# Shaping a nanobody against a HigA antitoxin

The target is a bacterial addiction module antidote protein of the HigA family, the antitoxin half of a toxin–antitoxin pair.

Target sequence: MSRKRDIPPLHPGKLLLEEFMHPMGLTQYRLAKGTGLPSIHISSIVRGRRSITAETALRLGRFFGMSAEFWINAQAHYDLQVAESKIADTVRREVTPFAEMAIATQA

Starting nanobody: QVQLVESGGGLVQPRGSLRLSCAASGFTHDISPESWYRQAPGKEREMVSTIYIRWGLANYSDSVKGRFTISRDNAKNTVYLHMNSLKPEDTAVYYCNARDKKINPWGQGTQVTVSS

Co-folded model of the target and the binder:
Amino acid sequence: MSRKRDIPPLHPGKLLLEEFMHPMGLTQYRLAKGTGLPSIHISSIVRGRRSITAETALRLGRFFGMSAEFWINAQAHYDLQVAESKIADTVRREVTPFAEMAIATQA
Amino acid sequence: QVQLVESGGGLVQPRGSLRLSCAASGFTHDISPESWYRQAPGKEREMVSTIYIRWGLANYSDSVKGRFTISRDNAKNTVYLHMNSLKPEDTAVYYCNARDKKINPWGQGTQVTVSS
Repeated sequence: MSRKRDIPPLHPGKLLLEEFMHPMGLTQYRLAKGTGLPSIHISSIVRGRRSITAETALRLGRFFGMSAEFWINAQAHYDLQVAESKIADTVRREVTPFAEMAIATQA
Repeated sequence: QVQLVESGGGLVQPRGSLRLSCAASGFTHDISPESWYRQAPGKEREMVSTIYIRWGLANYSDSVKGRFTISRDNAKNTVYLHMNSLKPEDTAVYYCNARDKKINPWGQGTQVTVSS
């Protein structure tokens, strides 16, 4: 199976900017003040240069009225996409599913 | 004009399940339903779930997390709310909505009643 096209992973900072801040007219300054996060952390996140940590997820979740898990899942989804693009074939080659090992040894 | 049509509500036993559907009318192709809200008698309308298709993510209120699942059929321009493990406190009129910056239409809603 060949991959014809790869879509670049979408950093959760872009999610924050495009789906939350822009539609609400919310500046980075107001977000920093509202969340208690340093302005440099927010600017780094929206530029895709800083990950959403657990603390950041808690603060964003509280500020936007949603669960912290949403933000953690956005980061985890991004991290998995990046990892898949780099090492998925290596992992498939090097790691055998346990169930397939168990089936083979039963023979 | 713009219409969102909710369907699939009804009377259900506790711990039962329902699937709600929401479609935009055929005379506006730019409206894409993306969220569900609900309103119980005498209470304010509250967010239940929102789907972020571009990001492969969904958001749920704490009261429904783990029990409800939002999904979307892009070909039909339809959003669904799969409700499981229903409780009497889930009784409400359920509304879908589109996150269109210029237009934010509400439909008539669909009644969900969970017997106590």

The site combines helical residues, including hydrophobic Leu15, Phe20 and Phe70 and charged Lys14, Glu18 and Glu19, with loop residues such as Leu10 and Met66. The nanobody starts out engaging it mainly through CDR2. Numbering runs sequentially along each chain, without an antibody scheme.

Every structure here is computed, and every binding verdict comes from a prediction of the interface, not a measurement. Each trial modifies the best design so far, called the parent.

## 1. L57N and R99K

Does the L57N/R99K variant show enhanced predicted affinity over the parent? No, it is diminished. In the parent, Leu57 rests on target Phe70, Asn73 and Ala74, while Arg99 forms a salt bridge and a backbone hydrogen bond with target Glu19. The variant cannot be placed reliably. Polar asparagine may suit the phenylalanine poorly, and lysine offers fewer hydrogen bonds than arginine.

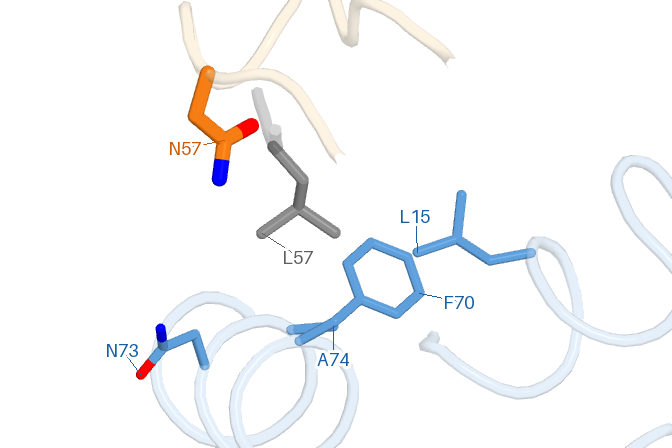
L57N beside target Leu15, Phe70, Asn73 and Ala74, with the old side chain gray, the new one orange and target residues blue. These views use one predicted model apiece and draw its polar contacts as dashes; the description keeps to bonds found in a majority of the models.

## 2. R54N and N59W

Following R54N and N59W, how does the binder compare with the parent? It is predicted to bind far worse. Arg54 pairs with target Glu18 and Glu19, and Asn59 lies against target Met66 and Phe70. Asparagine removes a charge and tryptophan adds considerable bulk, but without a dependable model of the complex, neither can be singled out.

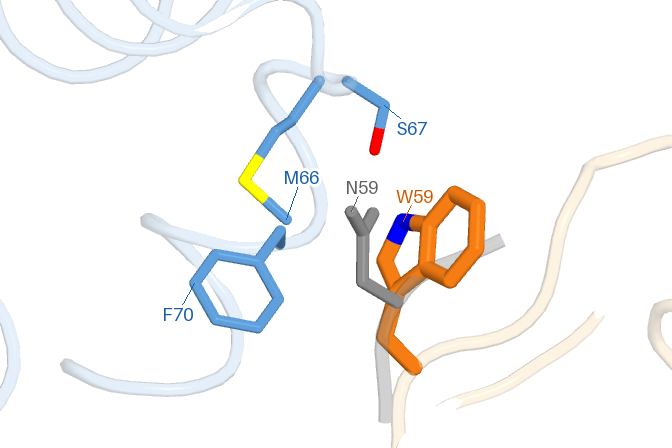
N59W near target Met66, Ser67 and Phe70.

## 3. Y52I, N59K and R99G

Would one expect the Y52I/N59K/R99G variant to bind less well than the parent? Yes, much weaker binding is predicted, and its placement is uncertain. The binder's Tyr52 spans target Leu15, Glu19, Phe20 and Phe70, a surface isoleucine probably cannot cover. Lys59 also brings charge toward a hydrophobic patch, and Gly99 cannot make a salt bridge.

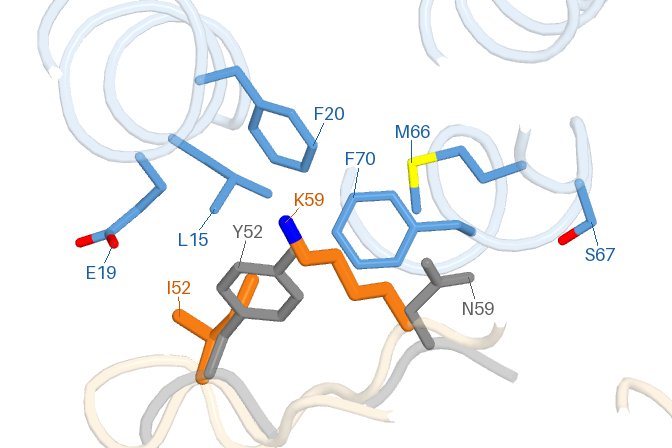
Y52I and N59K with target Leu15, Glu19, Phe20, Met66 and Phe70.

## 4. S32Y, P33T and G56A

Do S32Y, P33T and G56A enhance predicted affinity? Yes, and this variant becomes the parent. None of the original residues touches the target consistently. Now Thr33 hydrogen-bonds to target Glu19, which proline's side chain cannot do, and Tyr32 grazes the same glutamate. Ala56 makes no lasting contact.

Elsewhere, the binder's Arg54 and Trp55 gain packing and a backbone hydrogen bond, respectively, with target Leu10, while its Lys65 loses a salt bridge to target Glu69. The new hydrogen bonds plausibly help, though no substitution is tested alone.

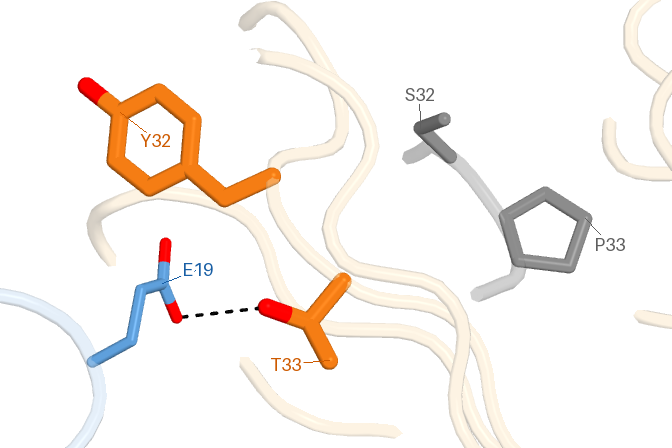
P33T and S32Y near target Glu19, with the old binder laid onto the new pose.

## 5. Y52W and R54Y

With Y52W and R54Y, how does binding compare with the parent's? It is predicted to be far worse, with no trustworthy pose. Tryptophan may be too large for the place Tyr52 fills among the target's leucine and phenylalanines. Tyr54, meanwhile, replaces a flexible, charged side chain beside target Leu10, Glu18 and Glu19 with a rigid ring.

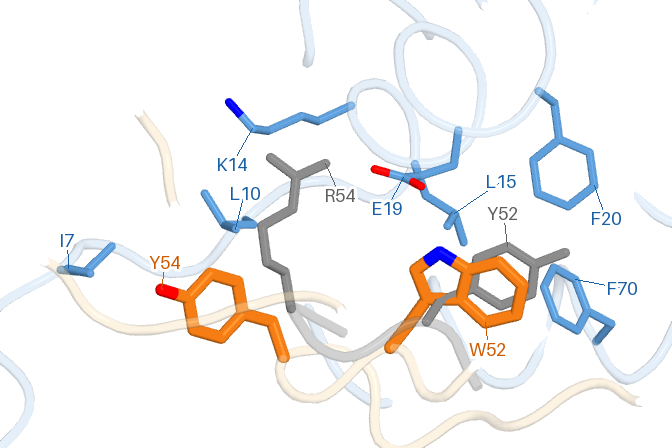
Y52W and R54Y with target Leu10, Leu15, Glu19, Phe20 and Phe70.

## 6. R54Y and W55H

Should we expect R54Y with W55H to weaken binding? Yes, a large loss is expected, and the complex is unresolved. The parent's Trp55 lies against target Leu10, Lys14 and Leu15 and hydrogen-bonds to the backbone of Leu10 and His11. Smaller, more polar histidine would cover less of this surface, although Tyr54 may share the blame.

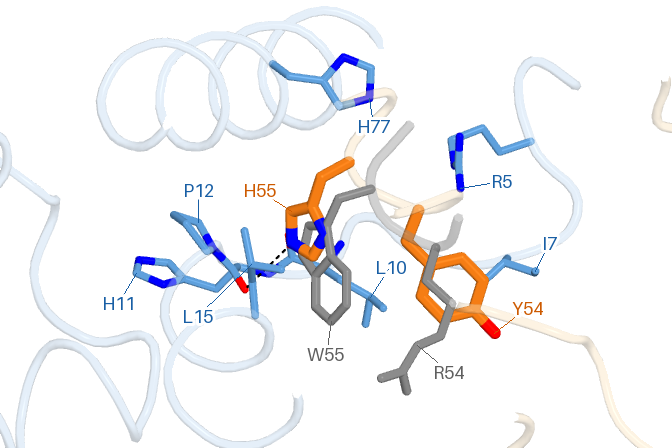
W55H and R54Y with target Leu10, His11, Pro12, Leu15 and His77.

## 7. E34M, R54A and D100T

Does the E34M/R54A/D100T variant show enhanced modelled affinity? No, it is sharply diminished, and no reliable pose emerges. Alanine gives up Arg54's salt bridges to target Glu18 and Glu19, but also removes a positive charge near target Lys14. The binder's Glu34 and Asp100 have no stable target contacts, so the cause remains open.

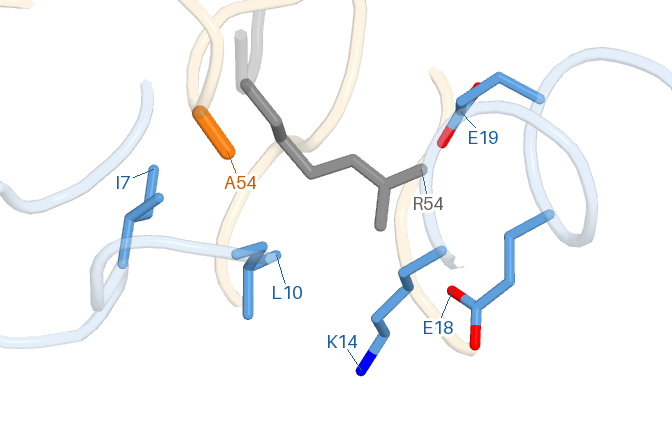
R54A with target Ile7, Leu10, Lys14, Glu18 and Glu19.

## 8. R54A and I103G

Following R54A and I103G, how does the binder compare with the parent? It is predicted to bind better, and both substitutions carry forward. Ala54 still touches target Leu10, and its backbone hydrogen-bonds to target His77. Position 103 in CDR3 makes no steady contact before or after.

The binder also shifts. Its Tyr32, Thr33 and Trp55 gain packing on target Lys14, Glu19 and Pro12, respectively, while Leu57 leaves target Asn73 and Asn59 leaves target Met66 and Phe70. Shedding arginine's bulk and its repulsion with Lys14 may permit this fit. Its salt bridges are evidently dispensable here, but trial 7 shows that the accompanying substitutions matter.

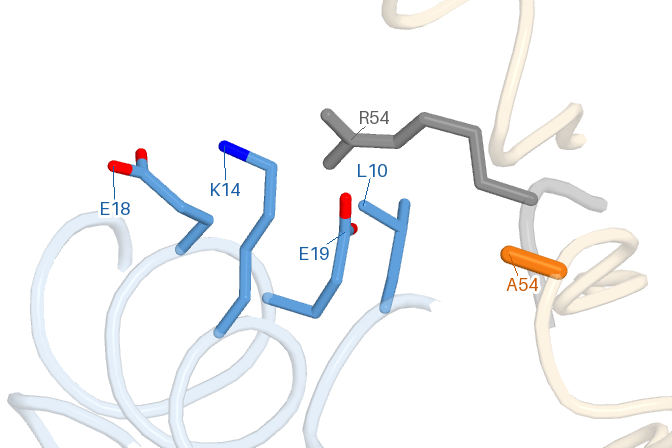
R54A with target Leu10, Lys14, Glu18 and Glu19.

## 9. A58K and D100T

Would one anticipate weaker predicted binding from A58K and D100T? No, better binding is predicted, and this becomes the parent. Binder position 58 only brushes target Phe70 as either residue, and position 100 remains without steady contact. The contacts do not explain the gain. Since D100T and R54A now coexist successfully, suspicion for trial 7 leans toward E34M.

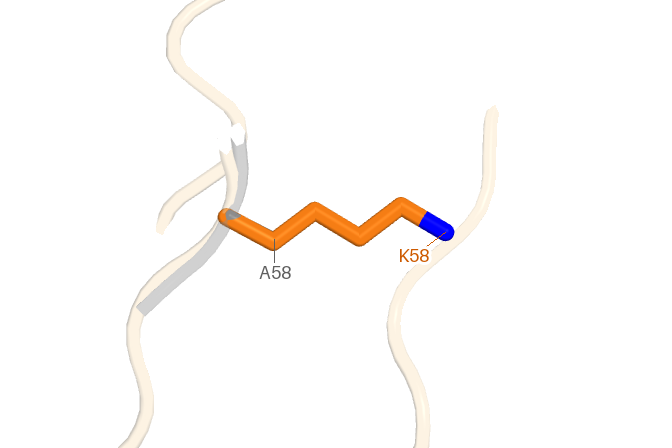
A58K, with no target residue close enough to be drawn.

## 10. H29D and W55Y

Is predicted affinity enhanced by H29D and W55Y? No, it is greatly diminished. Tyr55 keeps packing on target Leu10 and Leu15, but loses tryptophan's packing on Pro12, Lys14 and Ala74, and one backbone hydrogen bond moves from Leu10 to Leu15. The binder's Tyr32 and Thr33 lose their packing too. Asp29 forfeits only a glancing contact with target Arg5, so the smaller ring seems the likelier cause.

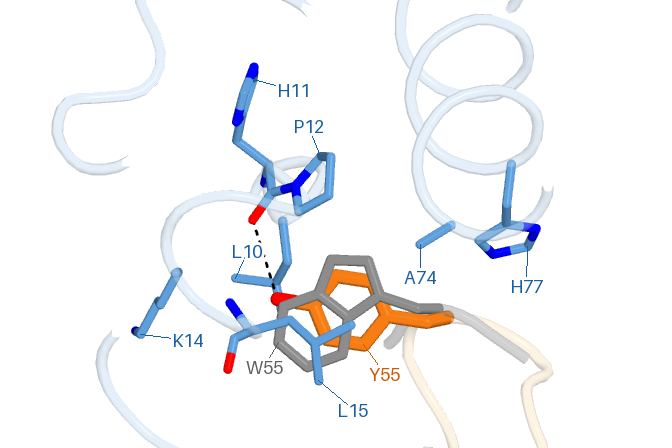
W55Y with target Leu10, His11, Pro12, Lys14, Leu15 and Ala74.

## 11. Y32S, A54R and K58S

After Y32S, A54R and K58S, how does binding compare with the parent's? It is predicted to be worse. Ser32 gives up tyrosine's packing on target Leu10 and Lys14. Arg54 regains a salt bridge to target Glu18 but loses the bond to His77, while Ser58 still just skims target Phe70.

The pose moves, restoring some earlier packing but breaking Thr33's hold on target Glu19 and Trp55's hydrogen bond to target Leu10. The recovered salt bridge apparently cannot repay these losses.

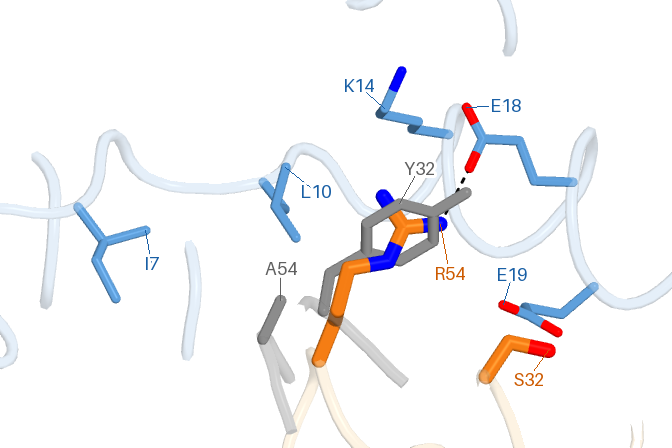
A54R and Y32S with target Leu10, Lys14, Glu18 and Glu19.

## 12. W55F and A56G

Would W55F with A56G be expected to bind less well? Yes, far less well by prediction, with no convincing placement. Phenylalanine lacks both tryptophan's breadth and its hydrogen-bonding ring NH. Glycine removes the methyl group with which Ala56 by now touches target His77, and may loosen CDR2.

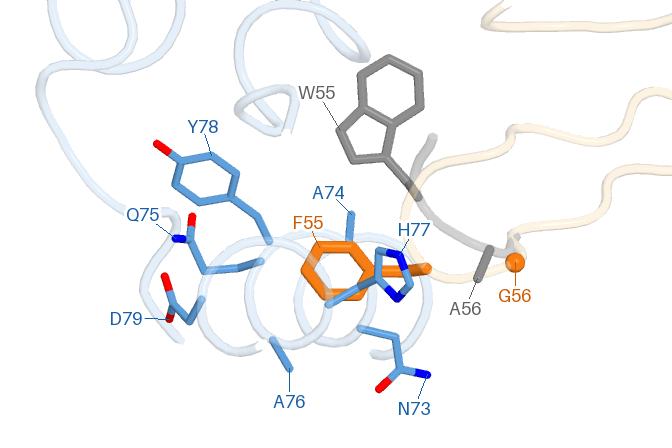
W55F and A56G near target Asn73, Ala74 and His77, with the variant laid onto the parent's pose.

## 13. Y32N and T33K

Does the Y32N/T33K variant show enhanced computed affinity? No, it drops steeply, and the pose is uncertain. Asparagine cannot match Tyr32's coverage of target Leu10 and Lys14. Lysine might seem a natural partner for target Glu19, but it may be too long for the spot where compact Thr33 both packs and hydrogen-bonds.

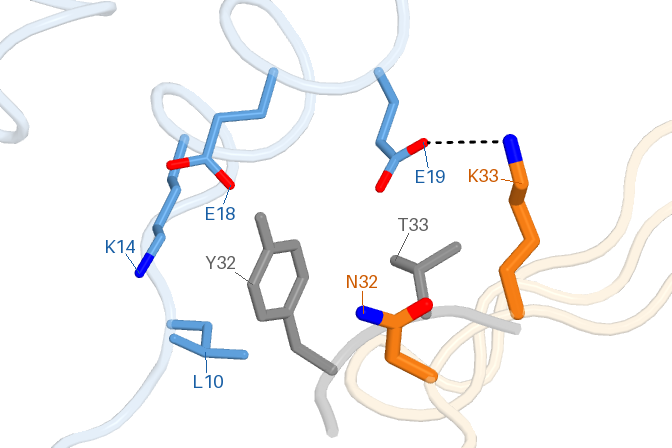
Y32N and T33K with target Leu10, Lys14, Glu18 and Glu19.

## 14. Y32R and R99K

Following Y32R and R99K, how does the binder fare against the parent? It is predicted to bind far worse. Lys99 preserves the salt bridge to target Glu19, and Leu57 regains target Asn73. Arg32, however, only grazes target Leu10, Lys14 and Glu18. Losing the tyrosine's packing while placing a positive charge near Lys14 is the more visible problem, though Lys99 may contribute.

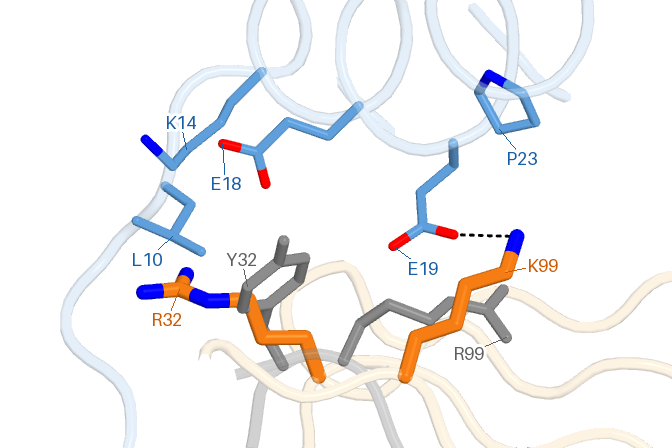
Y32R and R99K with target Leu10, Lys14, Glu18, Glu19 and Pro23.

## 15. Y32S, A54S and W55I

Would one anticipate weaker predicted binding with Y32S, A54S and W55I? Yes, much weaker binding is predicted, and the binder finds no dependable position. All three original residues touch target Leu10. Two aromatic rings disappear and alanine turns polar, which probably leaves that leucine poorly covered.

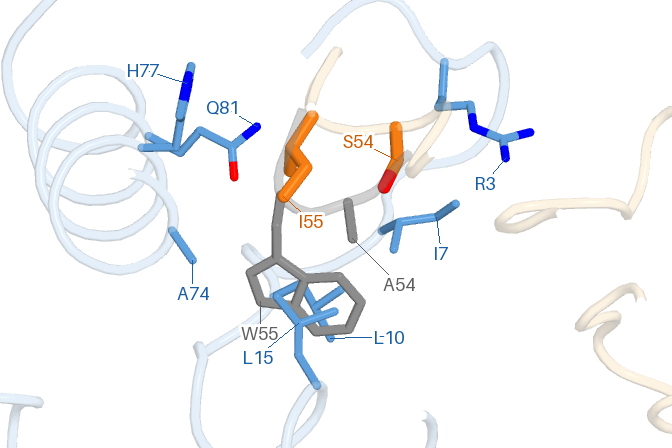
W55I and A54S with target Ile7, Leu10, Leu15, Ala74 and His77.

## 16. T28Y, Y32H and W55M

Do T28Y, Y32H and W55M raise predicted affinity? No, they lower it greatly, leaving the complex ill defined. The binder's Thr28 has no regular contact to lose. His32 offers target Leu10 and Lys14 a smaller ring, while flexible Met55 lacks tryptophan's flat face and NH donor. Hydrophobicity alone seems insufficient there.

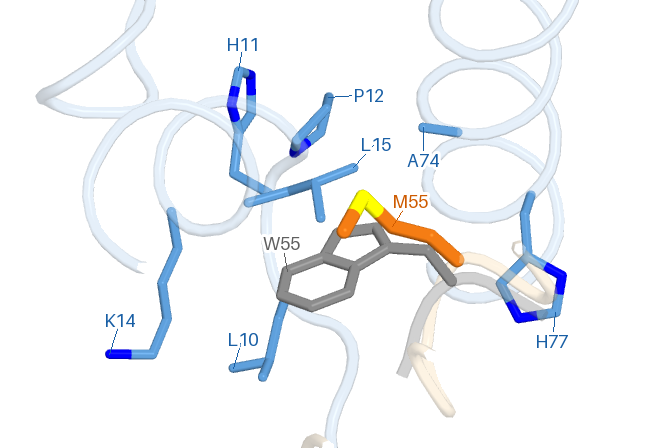
W55M with target Leu10, His11, Pro12, Lys14 and Leu15, with the variant laid onto the parent's pose.

## 17. D30Y, L57M and R99Y

With D30Y, L57M and R99Y, how does binding compare with the parent's? The prediction is far worse, and no pose is secure. Tyr99 cannot form the salt bridge to target Glu19, and Met57 may fit target Phe70 and Ala74 less snugly than branched leucine. The binder's Asp30 has no steady contact, so its role is unclear.

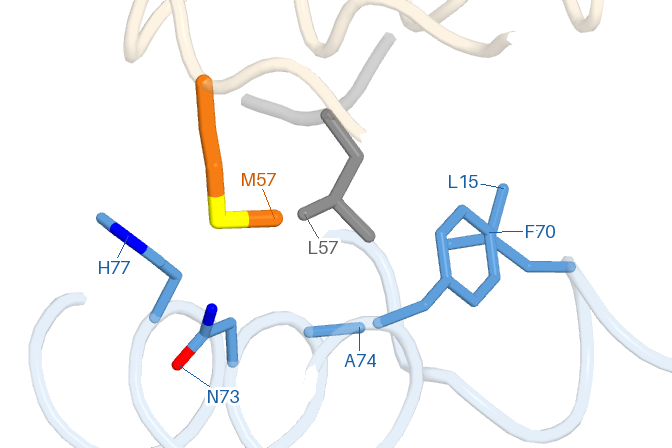
L57M with target Leu15, Phe70, Asn73, Ala74 and His77.

## 18. I53L and R99E

Should we expect I53L and R99E to weaken binding? Yes, a large loss is expected, without a reliable structure. I53L is a conservative substitution at a residue that scarcely reaches target Ile7. R99E replaces the partner of target Glu19 with a like charge, making repulsion the likelier explanation.

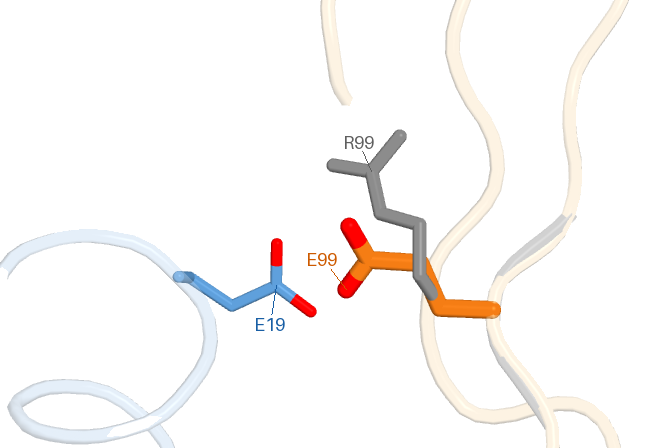
R99E beside target Glu19, with the variant laid onto the parent's pose.

## The best design

The best design comes from trial 9 and carries S32Y, P33T, R54A, G56A, A58K, D100T and I103G. It is predicted to bind far better than the starting nanobody, with a confidently modelled interface.

Final nanobody: QVQLVESGGGLVQPRGSLRLSCAASGFTHDIYTESWYRQAPGKEREMVSTIYIAWALKNYSDSVKGRFTISRDNAKNTVYLHMNSLKPEDTAVYYCNARTKKGNPWGQGTQVTVSS

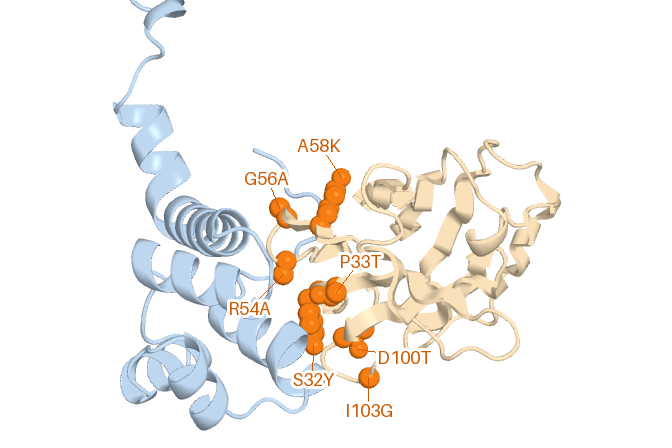
The final complex, with the target pale blue, the binder pale orange and side chains that differ from the start as orange spheres.

## What this target wants

The predictions favor three aromatic binder residues: Trp55 against target Leu10, Pro12, Lys14, Leu15 and Ala74, with hydrogen bonds to the target backbone; Tyr52 against target Leu15, Glu19, Phe20 and Phe70; and Tyr32 over target Leu10 and Lys14. Between and beside them, they favor small alanines at 54 and 56, both reaching target His77, and hydrophobic Leu57 against target Phe70 and Ala74. Target Glu19 is best served by a short hydrogen-bonding Thr33 and a positive Arg99.

Every trial combines substitutions, so individual preferences remain inferences. Still, the predictions argue against shrinking the aromatics, enlarging position 52, removing or reversing the charge at 99, and adding bulk at 54, even for the sake of a salt bridge.